# Mutating an antibody against a DUF6894 protein

The antibody covered a surface of strands and adjoining loops on a DUF6894 domain-containing protein from Alphaproteobacteria, where hydrophobic side chains lay among charged ones, many of them acidic. All structures and binding outcomes here were predictions, with no measured affinities behind them.

Target sequence: MPKYFIDVAEGTHFIEDEVGTILPDRESGRQVALQSLSDMIKEDLPTGENQTFIATVRDEQGEESYCAKITLSARSSTPLA

Starting antibody variable domains: VH: EVQLQQSGPELVKPGASVKMSCKASGYTFDFINMHWVKQKPGQGLEWIGYIDPDNGDTKYNEKFKGKATLTSDKSSSTAYMELSSLTSEDSAVYYCAREYPEVYWGQGTLVTVSA VL: DIVMTQSPATLSVTPGDRVSLSCRASQSVEDYLHWYRQKSHESPRLLIKYGTSLASGIPSRFSGSGSGSDFTLSINSVEPEDVGVYYCQNNYKNRYTFGSGTKLEIK

Folding the sequences together gives this model.
């Protein structure tokens, strides 16, 4: 079964997956990438009004097959100043 | 495979403008910021700015505000930089670069401003 | 902006020497410090990311240390192919600056 690597980013903080995960197909890689984004946001709640989270799936040859982006846009209902 | 293919060399006169391109392939172009870097002959690297191709947002090094304008076209996976009011100080190689998930640089575009 | 100061400006060595290149930031960049090598007529190539992590495909003779404002790139046994200019670069708080560079030469 092929091995996939799930790289993640929050802003300028990039985490390269050096280990990888053996998965049956690209669809499984897509699902793991989305799960990684969900876990990252859950564990490290954004501190600003706008935040970007990205996950990228690559194979052992370095081919990038999937990329997912979550953008948080948040604003107070009452102006702060 | 990821590639950043830049447009060819430019010979231009002082006071003119020049627009160069960086065509990306092998990845999801519009989700990843594209950076631009200047290098004068025999000198170091200077960060110019980046563009987020997804929404067109840009961030510039203050030194290049008013000099450089970054744009992109999602449908062609191409980033552009325009330099205005050229002087001899603008003679340089200009790189496009992707920072994430792996770093890739274009081959550079030589701009020569000749009076 | 954060000024990145590299020393020495030029380093002439014999193959097999152990060398260290310094990069100092004018304020803390935490671990958001990266090292590139640029060979003549080539684009820069990433060597070290986040102060200490070896980039993919880079030989283990390269290593990085430091955090905050004082960083070091080490080559434990210089090879002729290591000739080039070495730049440190920070991306702290979504700001990007390069150091002035250290030129590595082989005698």
């Amino acid at each position: 079964m092929p091995k996939y690597f799930i790289d993640v980013a929050e802003g300028t903080h990039f985490i390269e997956d050096e280990v990888g995960t053996i998965l049956p197909d690209r669809e499984s890689g897509r699902q793991v990438a989305l799960q990684s984004l969900s876990d990252m946001i859950k564990e490290d709640l954004p501190t600003g009004e706008n935040q970007t989270f990205i996950a990228t799936v690559r194979d052992e040859q370095g081919e990038e097959s999937y990329c997912a982006k979550i953008t948080l846009s948040a604003r107070s209902s009452t102006p702060l100043a | 495979e990821v590639q950043l293919q830049q447009s060819g060399p430019e010979l231009v006169k002082p006071g003119a403008s020049v627009k160069m391109s960086c065509k990306a392939s092998g990845y999801t172009f519009d989700f990843i910021n594209m950076h631009w870097v200047k290098q004068k002959p025999g000198q170091g690297l200077e960060w110019i700015g980046y563009i987020d191709p997804d929404n067109g947002d840009t961030k510039y090094n203050e030194k290049f505000k008013g000099k450089a304008t970054l744009t992109s076209d999602k449908s062609s996976s191409t980033a552009y930089m325009e330099l205005s009011s050229l002087t001899s100080e603008d003679s340089a190689v200009y790189y496009c670069a992707r920072e994430y998930p792996e770093v890739y640089w274009g081959q550079g575009t030589l701009v020569t401003v000749s009076a | 902006d954060i000024v990145m100061t590299q020393s020495p400006a030029t380093l002439s060595v014999t193959p097999g020497d152990r060398v260290s290149l310094s990069c100092r930031a004018s304020q803390s960049v935490e671990d958001y410090l990266h090292w590139y090598r640029q060979k003549s007529h080539e684009s820069p190539r990433l060597l070290i990311k986040y102060g200490t992590s070896l980039a993919s495909g880079i030989p283990s003779r390269f290593s990085g240390s430091g955090s905050g404002s004082d960083f070091t790139l080490s080559i434990n046994s210089v090879e002729p192919e290591d000739v080039g200019v070495y730049y440190c670069q920070n991306n702290y708080k979504n700001r990007y600056t390069f150091g002035s560079g250290t030129k590595l030469e082989i005698k």

Numbering ran sequentially along each chain. The binding loops are called H1 to H3 on the heavy chain and L1 to L3 on the light chain. Each mutant was built from, and compared with, the template: the best design up to that point.

1. Heavy-chain Phe31Lys and Asp54Tyr sent computed binding sharply down. In the template, Phe31 in H1 lay against target Cys67, Ala68 and Lys69, while Asp54 in H2 formed a salt bridge with that lysine. The mutant could not be placed reliably, perhaps because the lysine lost an acidic partner and gained a positive neighbour.

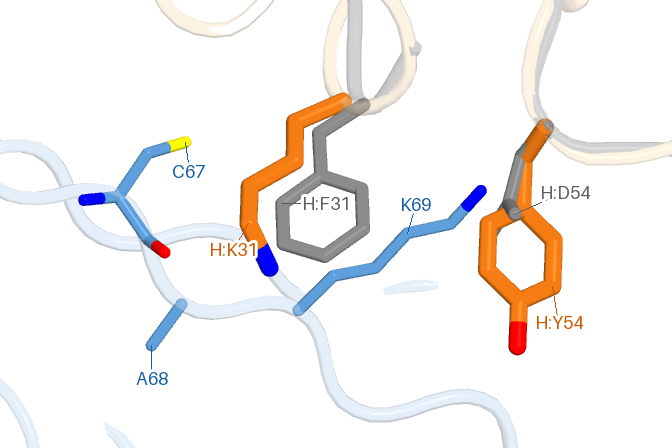
Heavy-chain Phe31Lys and Asp54Tyr are overlaid on the template's pose, with old side chains gray, new ones orange, and target Cys67, Ala68 and Lys69 blue. The close-ups each come from a single predicted structure, whose polar contacts are dashed; a bond that most other predictions lack is treated as absent in the text.

2. The mutant with heavy-chain Phe31Trp, Tyr100Trp and Pro101Gln was expected to be a far weaker binder. In H3, Tyr100 had hydrogen-bonded to the target backbone and covered a hydrophobic patch of Val8, Ala9, Phe14 and Ile54, with Pro101 alongside. No dependable complex emerged; larger rings and the loss of proline's rigidity may have spoiled the fit.

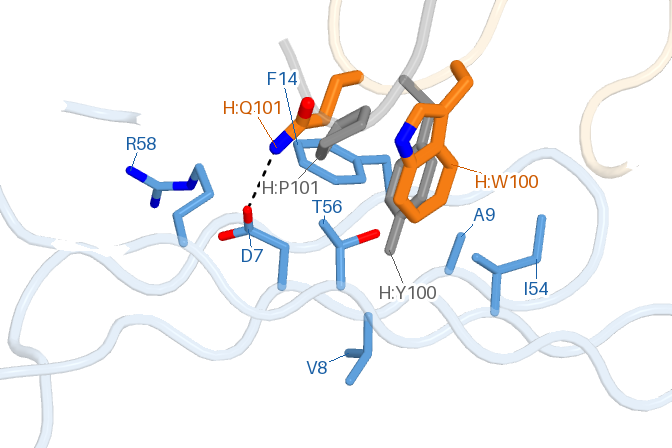
Heavy-chain Tyr100Trp and Pro101Gln are shown near target Asp7, Phe14, Ile54 and Thr56.

3. Heavy-chain Arg98Lys and Pro101Trp, with light-chain Tyr32Phe, left computed binding about level. Heavy-chain Lys98 lost arginine's salt bridge to target Glu64, but Trp101 spread onto target Val8, Ala9, Glu16 and Ile54. Light-chain Phe32 still met target His13. Gains and losses may have cancelled, and the template was retained.

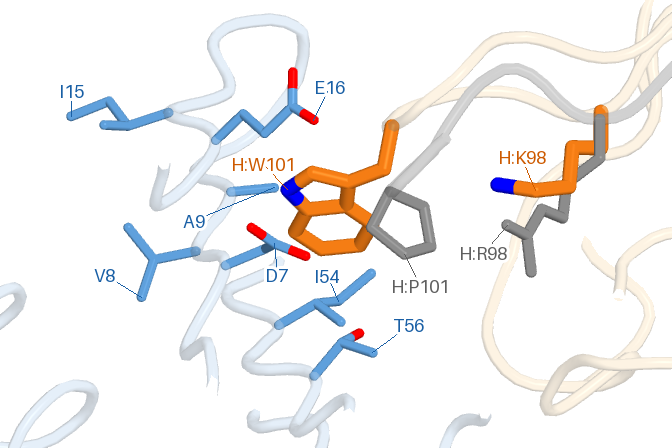
Heavy-chain Pro101Trp and Arg98Lys appear with target Asp7, Glu16, Ile54 and Thr56.

4. With heavy-chain Phe31Met and Tyr100Gln plus light-chain Tyr96Trp, computed binding went far down. No trustworthy arrangement was found. Light-chain Tyr96 had only grazed target Thr12, so removing the well-packed heavy-chain rings seemed the likelier cause.

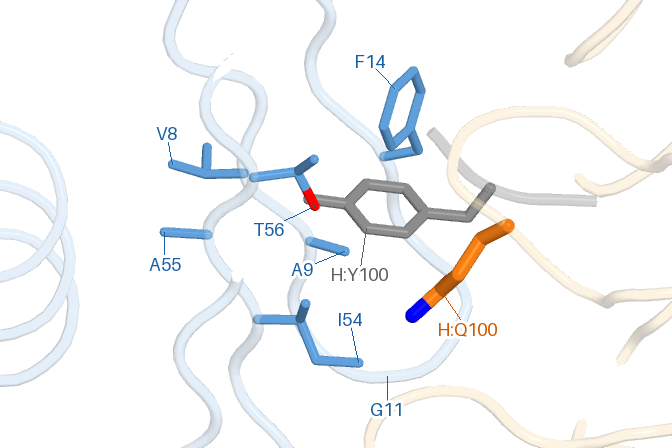
Heavy-chain Tyr100Gln is drawn with target Val8, Ala9, Phe14 and Ile54.

5. Heavy-chain Phe31Tyr and Glu99Leu gave a mutant expected to bind much more weakly. One mutation added a hydroxyl beside target Cys67; the other removed a charge beside target Phe14. Leucine might seem a good neighbour for that ring, but the complex was too uncertain to show what went amiss.

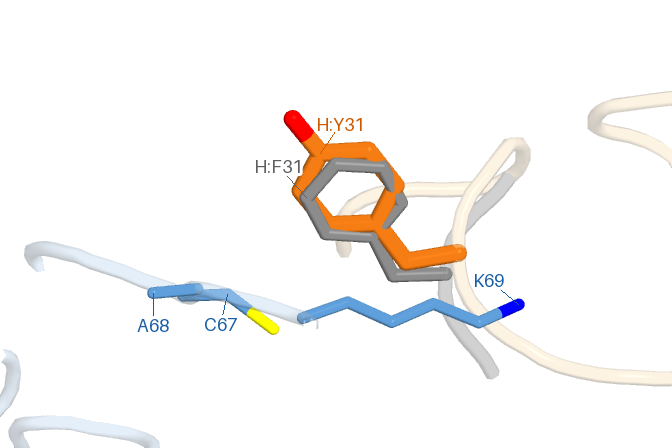
Heavy-chain Phe31Tyr is shown beside target Cys67, Ala68 and Lys69.

6. Light-chain Tyr32Thr, Tyr50Lys and Asn94Arg drove computed binding steeply down. Both tyrosines had rested on target His13, with Tyr50 also reaching target Phe14, while Asn94 touched target Thr12. The mutant had no convincing placement, possibly because this stretch of the target needed aromatic partners.

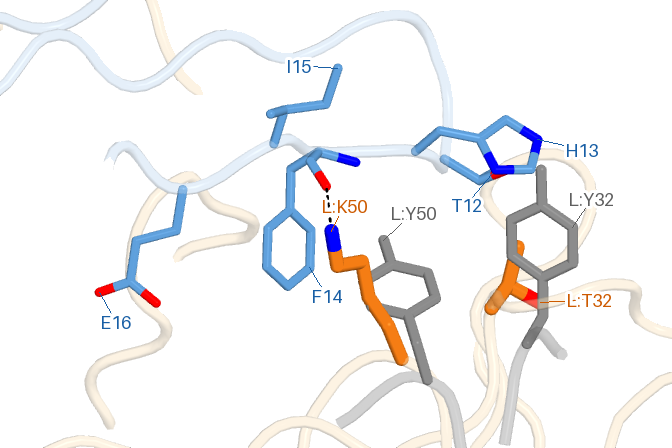
Light-chain Tyr50Lys and Tyr32Thr appear with target Thr12 through Glu16.

7. Light-chain Ser56Lys and Tyr96Phe were expected to make a far weaker binder. The original residues, in L2 and L3, had merely brushed target Glu16 and Thr12, respectively. Such marginal contacts did not explain why a reliable complex could no longer be modelled.

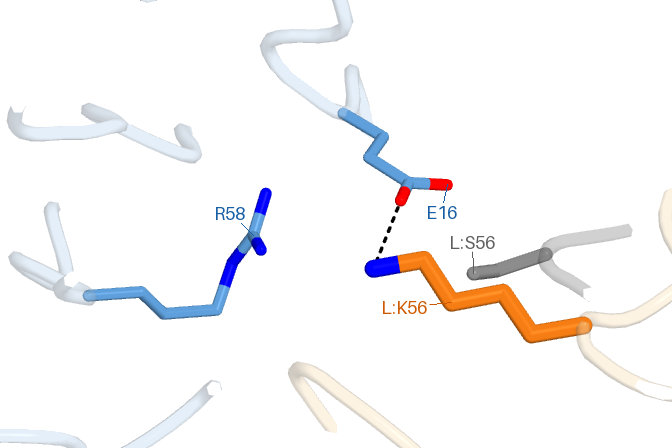
Light-chain Ser56Lys is drawn with target Glu16 and Arg58.

8. With light-chain Tyr50Phe and Asn94Tyr, computed binding went up. Phe50 in L2 gave up tyrosine's hydrogen bonds to the target backbone but stayed against target His13 and Phe14. Tyr94 in L3 covered target Gly11 as well as Thr12, plausibly because glycine leaves room for a ring to approach. Neither mutation was tested alone, and both entered the template.

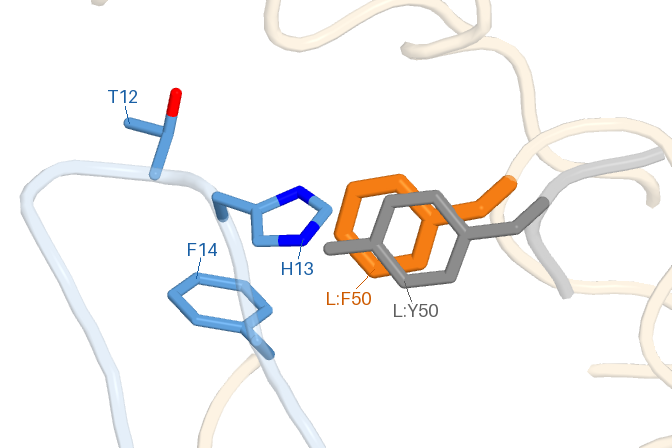
Light-chain Tyr50Phe is shown beside target Thr12, His13 and Phe14.

9. Light-chain Phe50His and Lys93Arg brought computed binding down. His50 hydrogen-bonded to the backbone of target Phe14 but stopped packing against that residue, while light-chain position 93 stayed peripheral. This suggested that hydrophobic contact was worth more here than a hydrogen bond.

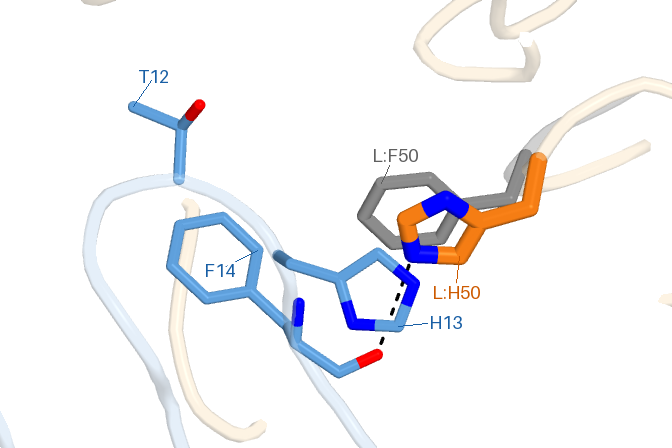
Light-chain Phe50His appears beside target Thr12, His13 and Phe14.

10. Combining heavy-chain Tyr100Leu with light-chain Phe50Tyr and Tyr94Phe produced a mutant expected to be a much weaker binder. Its position on the target was unresolved. Leucine could not reproduce tyrosine's side-chain hydrogen bonding near target Thr56, though either light-chain mutation might also have contributed.

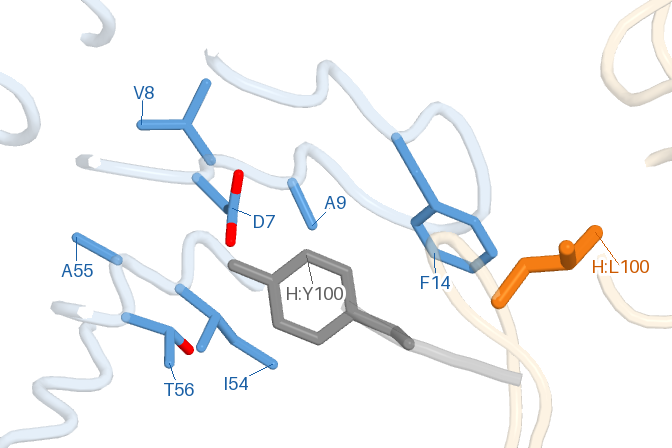
Heavy-chain Tyr100Leu is overlaid on the template's pose near target Asp7, Phe14, Ile54 and Thr56.

11. After heavy-chain Thr28Ser and Asp52Gly and light-chain Ser56Tyr, computed binding went down markedly. Heavy-chain Ser28 gained hydrogen bonds to target Glu64, but heavy-chain Arg98 lost its salt bridge there. Asp52Gly removed a salt bridge to target Lys69, and light-chain Tyr56 found no lasting partner. The lost charge pairs probably outweighed the gains.

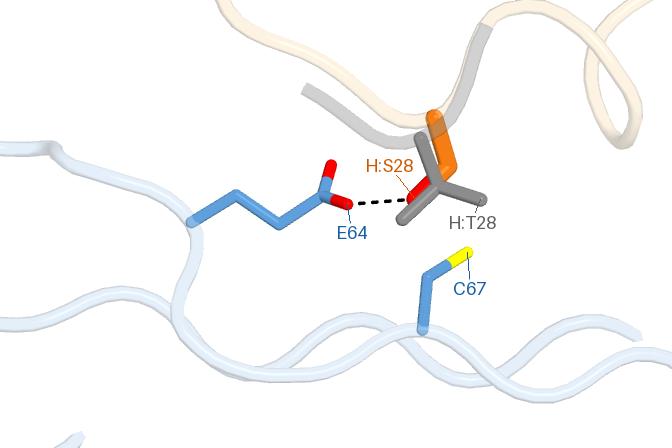
Heavy-chain Thr28Ser is drawn with target Glu64 and Cys67.

12. Heavy-chain Glu99Tyr and Tyr100Phe, together with light-chain Asn91Ser, were expected to yield a far weaker binder. Heavy-chain Phe100 kept its packing but lost hydrogen bonds to target Thr56 and the backbone of Asp7 and Ile54. Heavy-chain Tyr99 scarcely reached target Phe14, and light-chain Ser91 lost asparagine's hydrogen bonds with target Thr12. Shedding polar contacts on both chains may explain the drop.

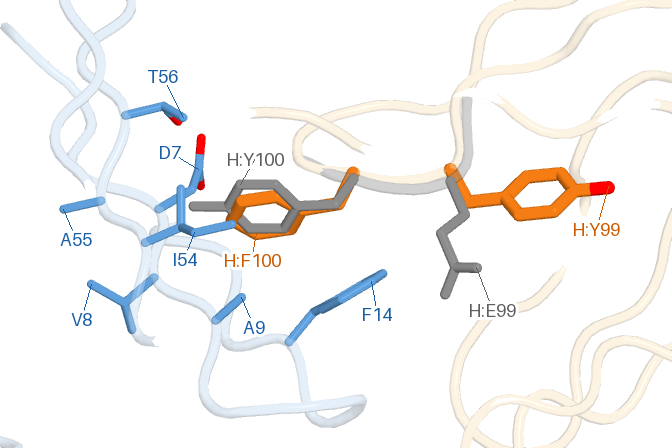
Heavy-chain Tyr100Phe and Glu99Tyr appear with target Asp7, Phe14, Ile54 and Thr56.

13. Heavy-chain Tyr100His and Pro101Leu plus light-chain Gly51Ala took computed binding far down. Heavy-chain His100 retained only target Ile54 and Thr56, while Leu101 shifted toward target Phe14, Ile15 and Glu16. Light-chain Ala51 made no persistent contact. Heavy-chain Arg98 also lost its salt bridge, suggesting that H3 had settled differently.

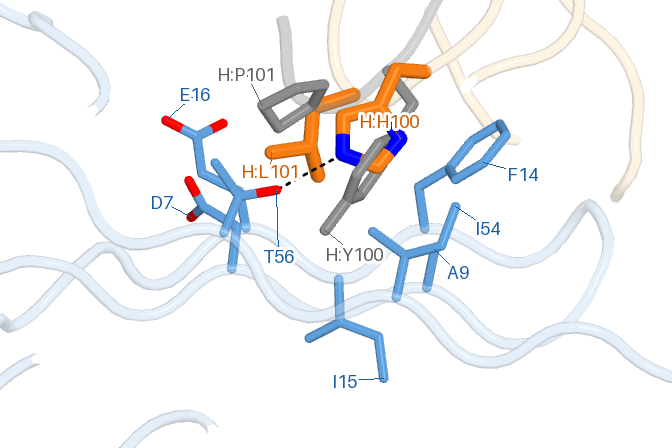
Heavy-chain Tyr100His and Pro101Leu are shown with target Asp7, Phe14, Glu16 and Ile54.

14. The mutant carrying heavy-chain Gly26Lys, Phe31Tyr and Tyr100Lys was expected to bind far more weakly. Gly26 had hardly touched target Glu64, whereas both rings had been well engaged. A charge on the hydrophobic patch could have been costly, but there was no credible complex to inspect.

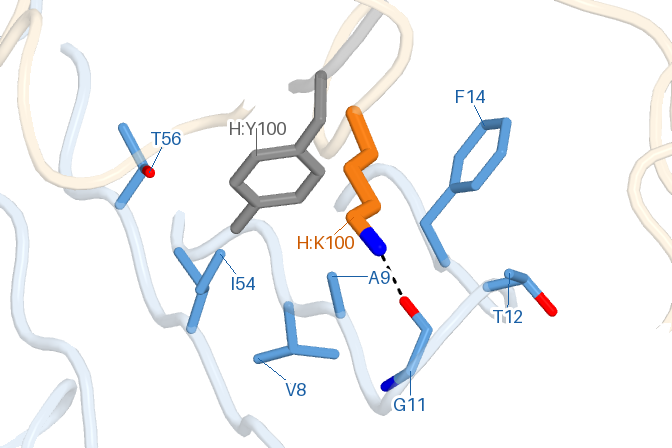
Heavy-chain Tyr100Lys is drawn with target Val8, Ala9, Phe14 and Ile54.

15. Heavy-chain Asp54Glu and Glu102Lys, with light-chain Lys93Gln, moved computed binding up. Heavy-chain Glu102 had paired with target Arg58 while close to the like-charged target Glu16; Lys102 reversed those relationships and packed against both. Heavy-chain Glu54 kept the bridge to target Lys69, although Asp52 lost its own, and light-chain Gln93 made no lasting contact. Heavy-chain Val2 and Gly26 gained backbone hydrogen bonds with target Gly62 and Glu64. Lysine may have suited the acidic surface, but its effect was not isolated. All three mutations joined the template.

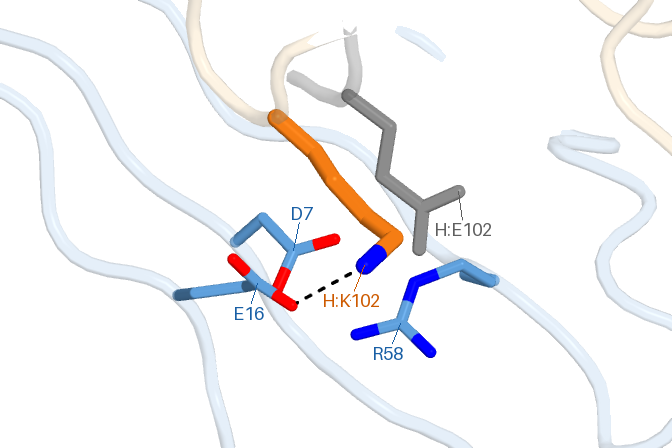
Heavy-chain Glu102Lys appears with target Asp7, Glu16 and Arg58.

16. Heavy-chain Gly26Lys, Asp57Asn and Tyr100Val were expected to give a stronger binder. Lys26 kept its backbone bond and added packing against target Glu63, while Asn57 stayed off the interface. Val100 retained target Ala9 and Phe14 but not Ile54, and light-chain His34 gained contact with target Phe14. In this template heavy-chain Tyr100 had already lost its hydrogen bonds, which may explain why a small hydrophobic replacement was tolerated. All three mutations were carried forward.

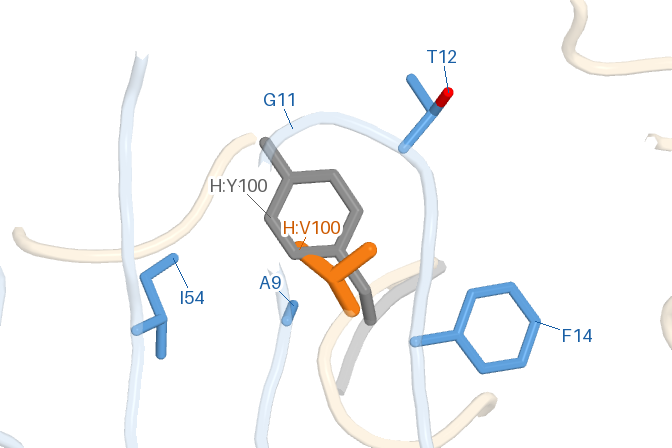
Heavy-chain Tyr100Val is shown near target Ala9, Phe14 and Ile54.

17. With heavy-chain Pro101Leu and light-chain Phe50Tyr, computed binding went down sharply. Leucine lost proline's contacts with target Ile54 and Thr56 and took over target Ala9 from heavy-chain Val100. Light-chain Tyr50 regained hydrogen bonds to the target backbone, but light-chain His34 left target Phe14. Disturbed packing apparently counted for more than the restored bonds.

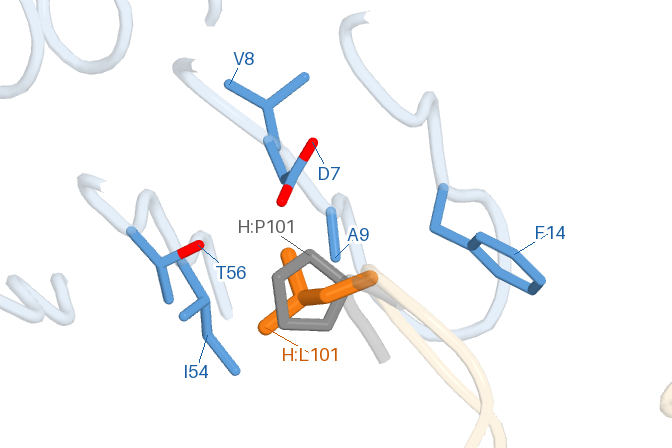
Heavy-chain Pro101Leu is drawn with target Asp7, Ala9, Ile54 and Thr56.

Mutant 16 was the best design overall and was expected to be a far stronger binder than the starting antibody. It carried heavy-chain Gly26Lys, Asp54Glu, Asp57Asn, Tyr100Val and Glu102Lys, and light-chain Tyr50Phe, Lys93Gln and Asn94Tyr.

Final sequence: VH: EVQLQQSGPELVKPGASVKMSCKASKYTFDFINMHWVKQKPGQGLEWIGYIDPENGNTKYNEKFKGKATLTSDKSSSTAYMELSSLTSEDSAVYYCAREVPKVYWGQGTLVTVSA VL: DIVMTQSPATLSVTPGDRVSLSCRASQSVEDYLHWYRQKSHESPRLLIKFGTSLASGIPSRFSGSGSGSDFTLSINSVEPEDVGVYYCQNNYQYRYTFGSGTKLEIK

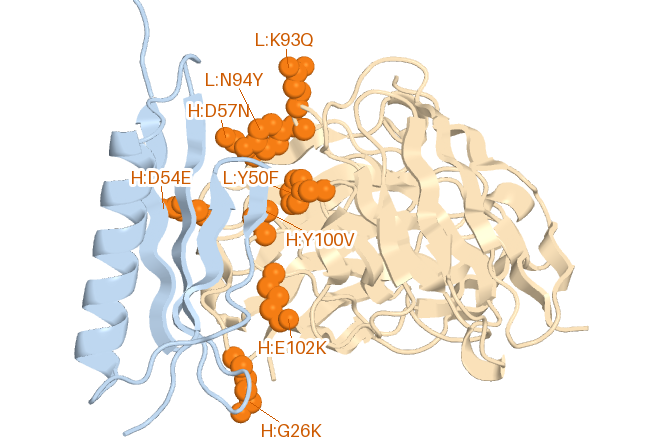
The whole final complex is shown with the target pale blue, the antibody pale orange, and side chains that differ from the start as orange spheres.

The predictions favored a binder that surrounded target Gly11 through Phe14 with aromatic side chains at light-chain positions 32, 50 and 94, preferably phenylalanine at 50, supported by hydrogen bonds from light-chain Asn91. On the heavy chain, they favored compact Val100 and Pro101 over the hydrophobic patch and Phe31 against target Cys67. Heavy-chain charges complemented the target's: an acid at 54 for Lys69, Arg98 for Glu64, Lys102 for Glu16, and Lys26 beside Glu63.

They disfavored mutants that replaced heavy-chain Phe31, put leucine at heavy-chain 101, stripped the light-chain rings, or removed an acid facing target Lys69. Heavy-chain Tyr100 called for caution, since only valine, in a remodelled interface, replaced it in an improved mutant. Because mutations always came in groups, each of these preferences remained an inference.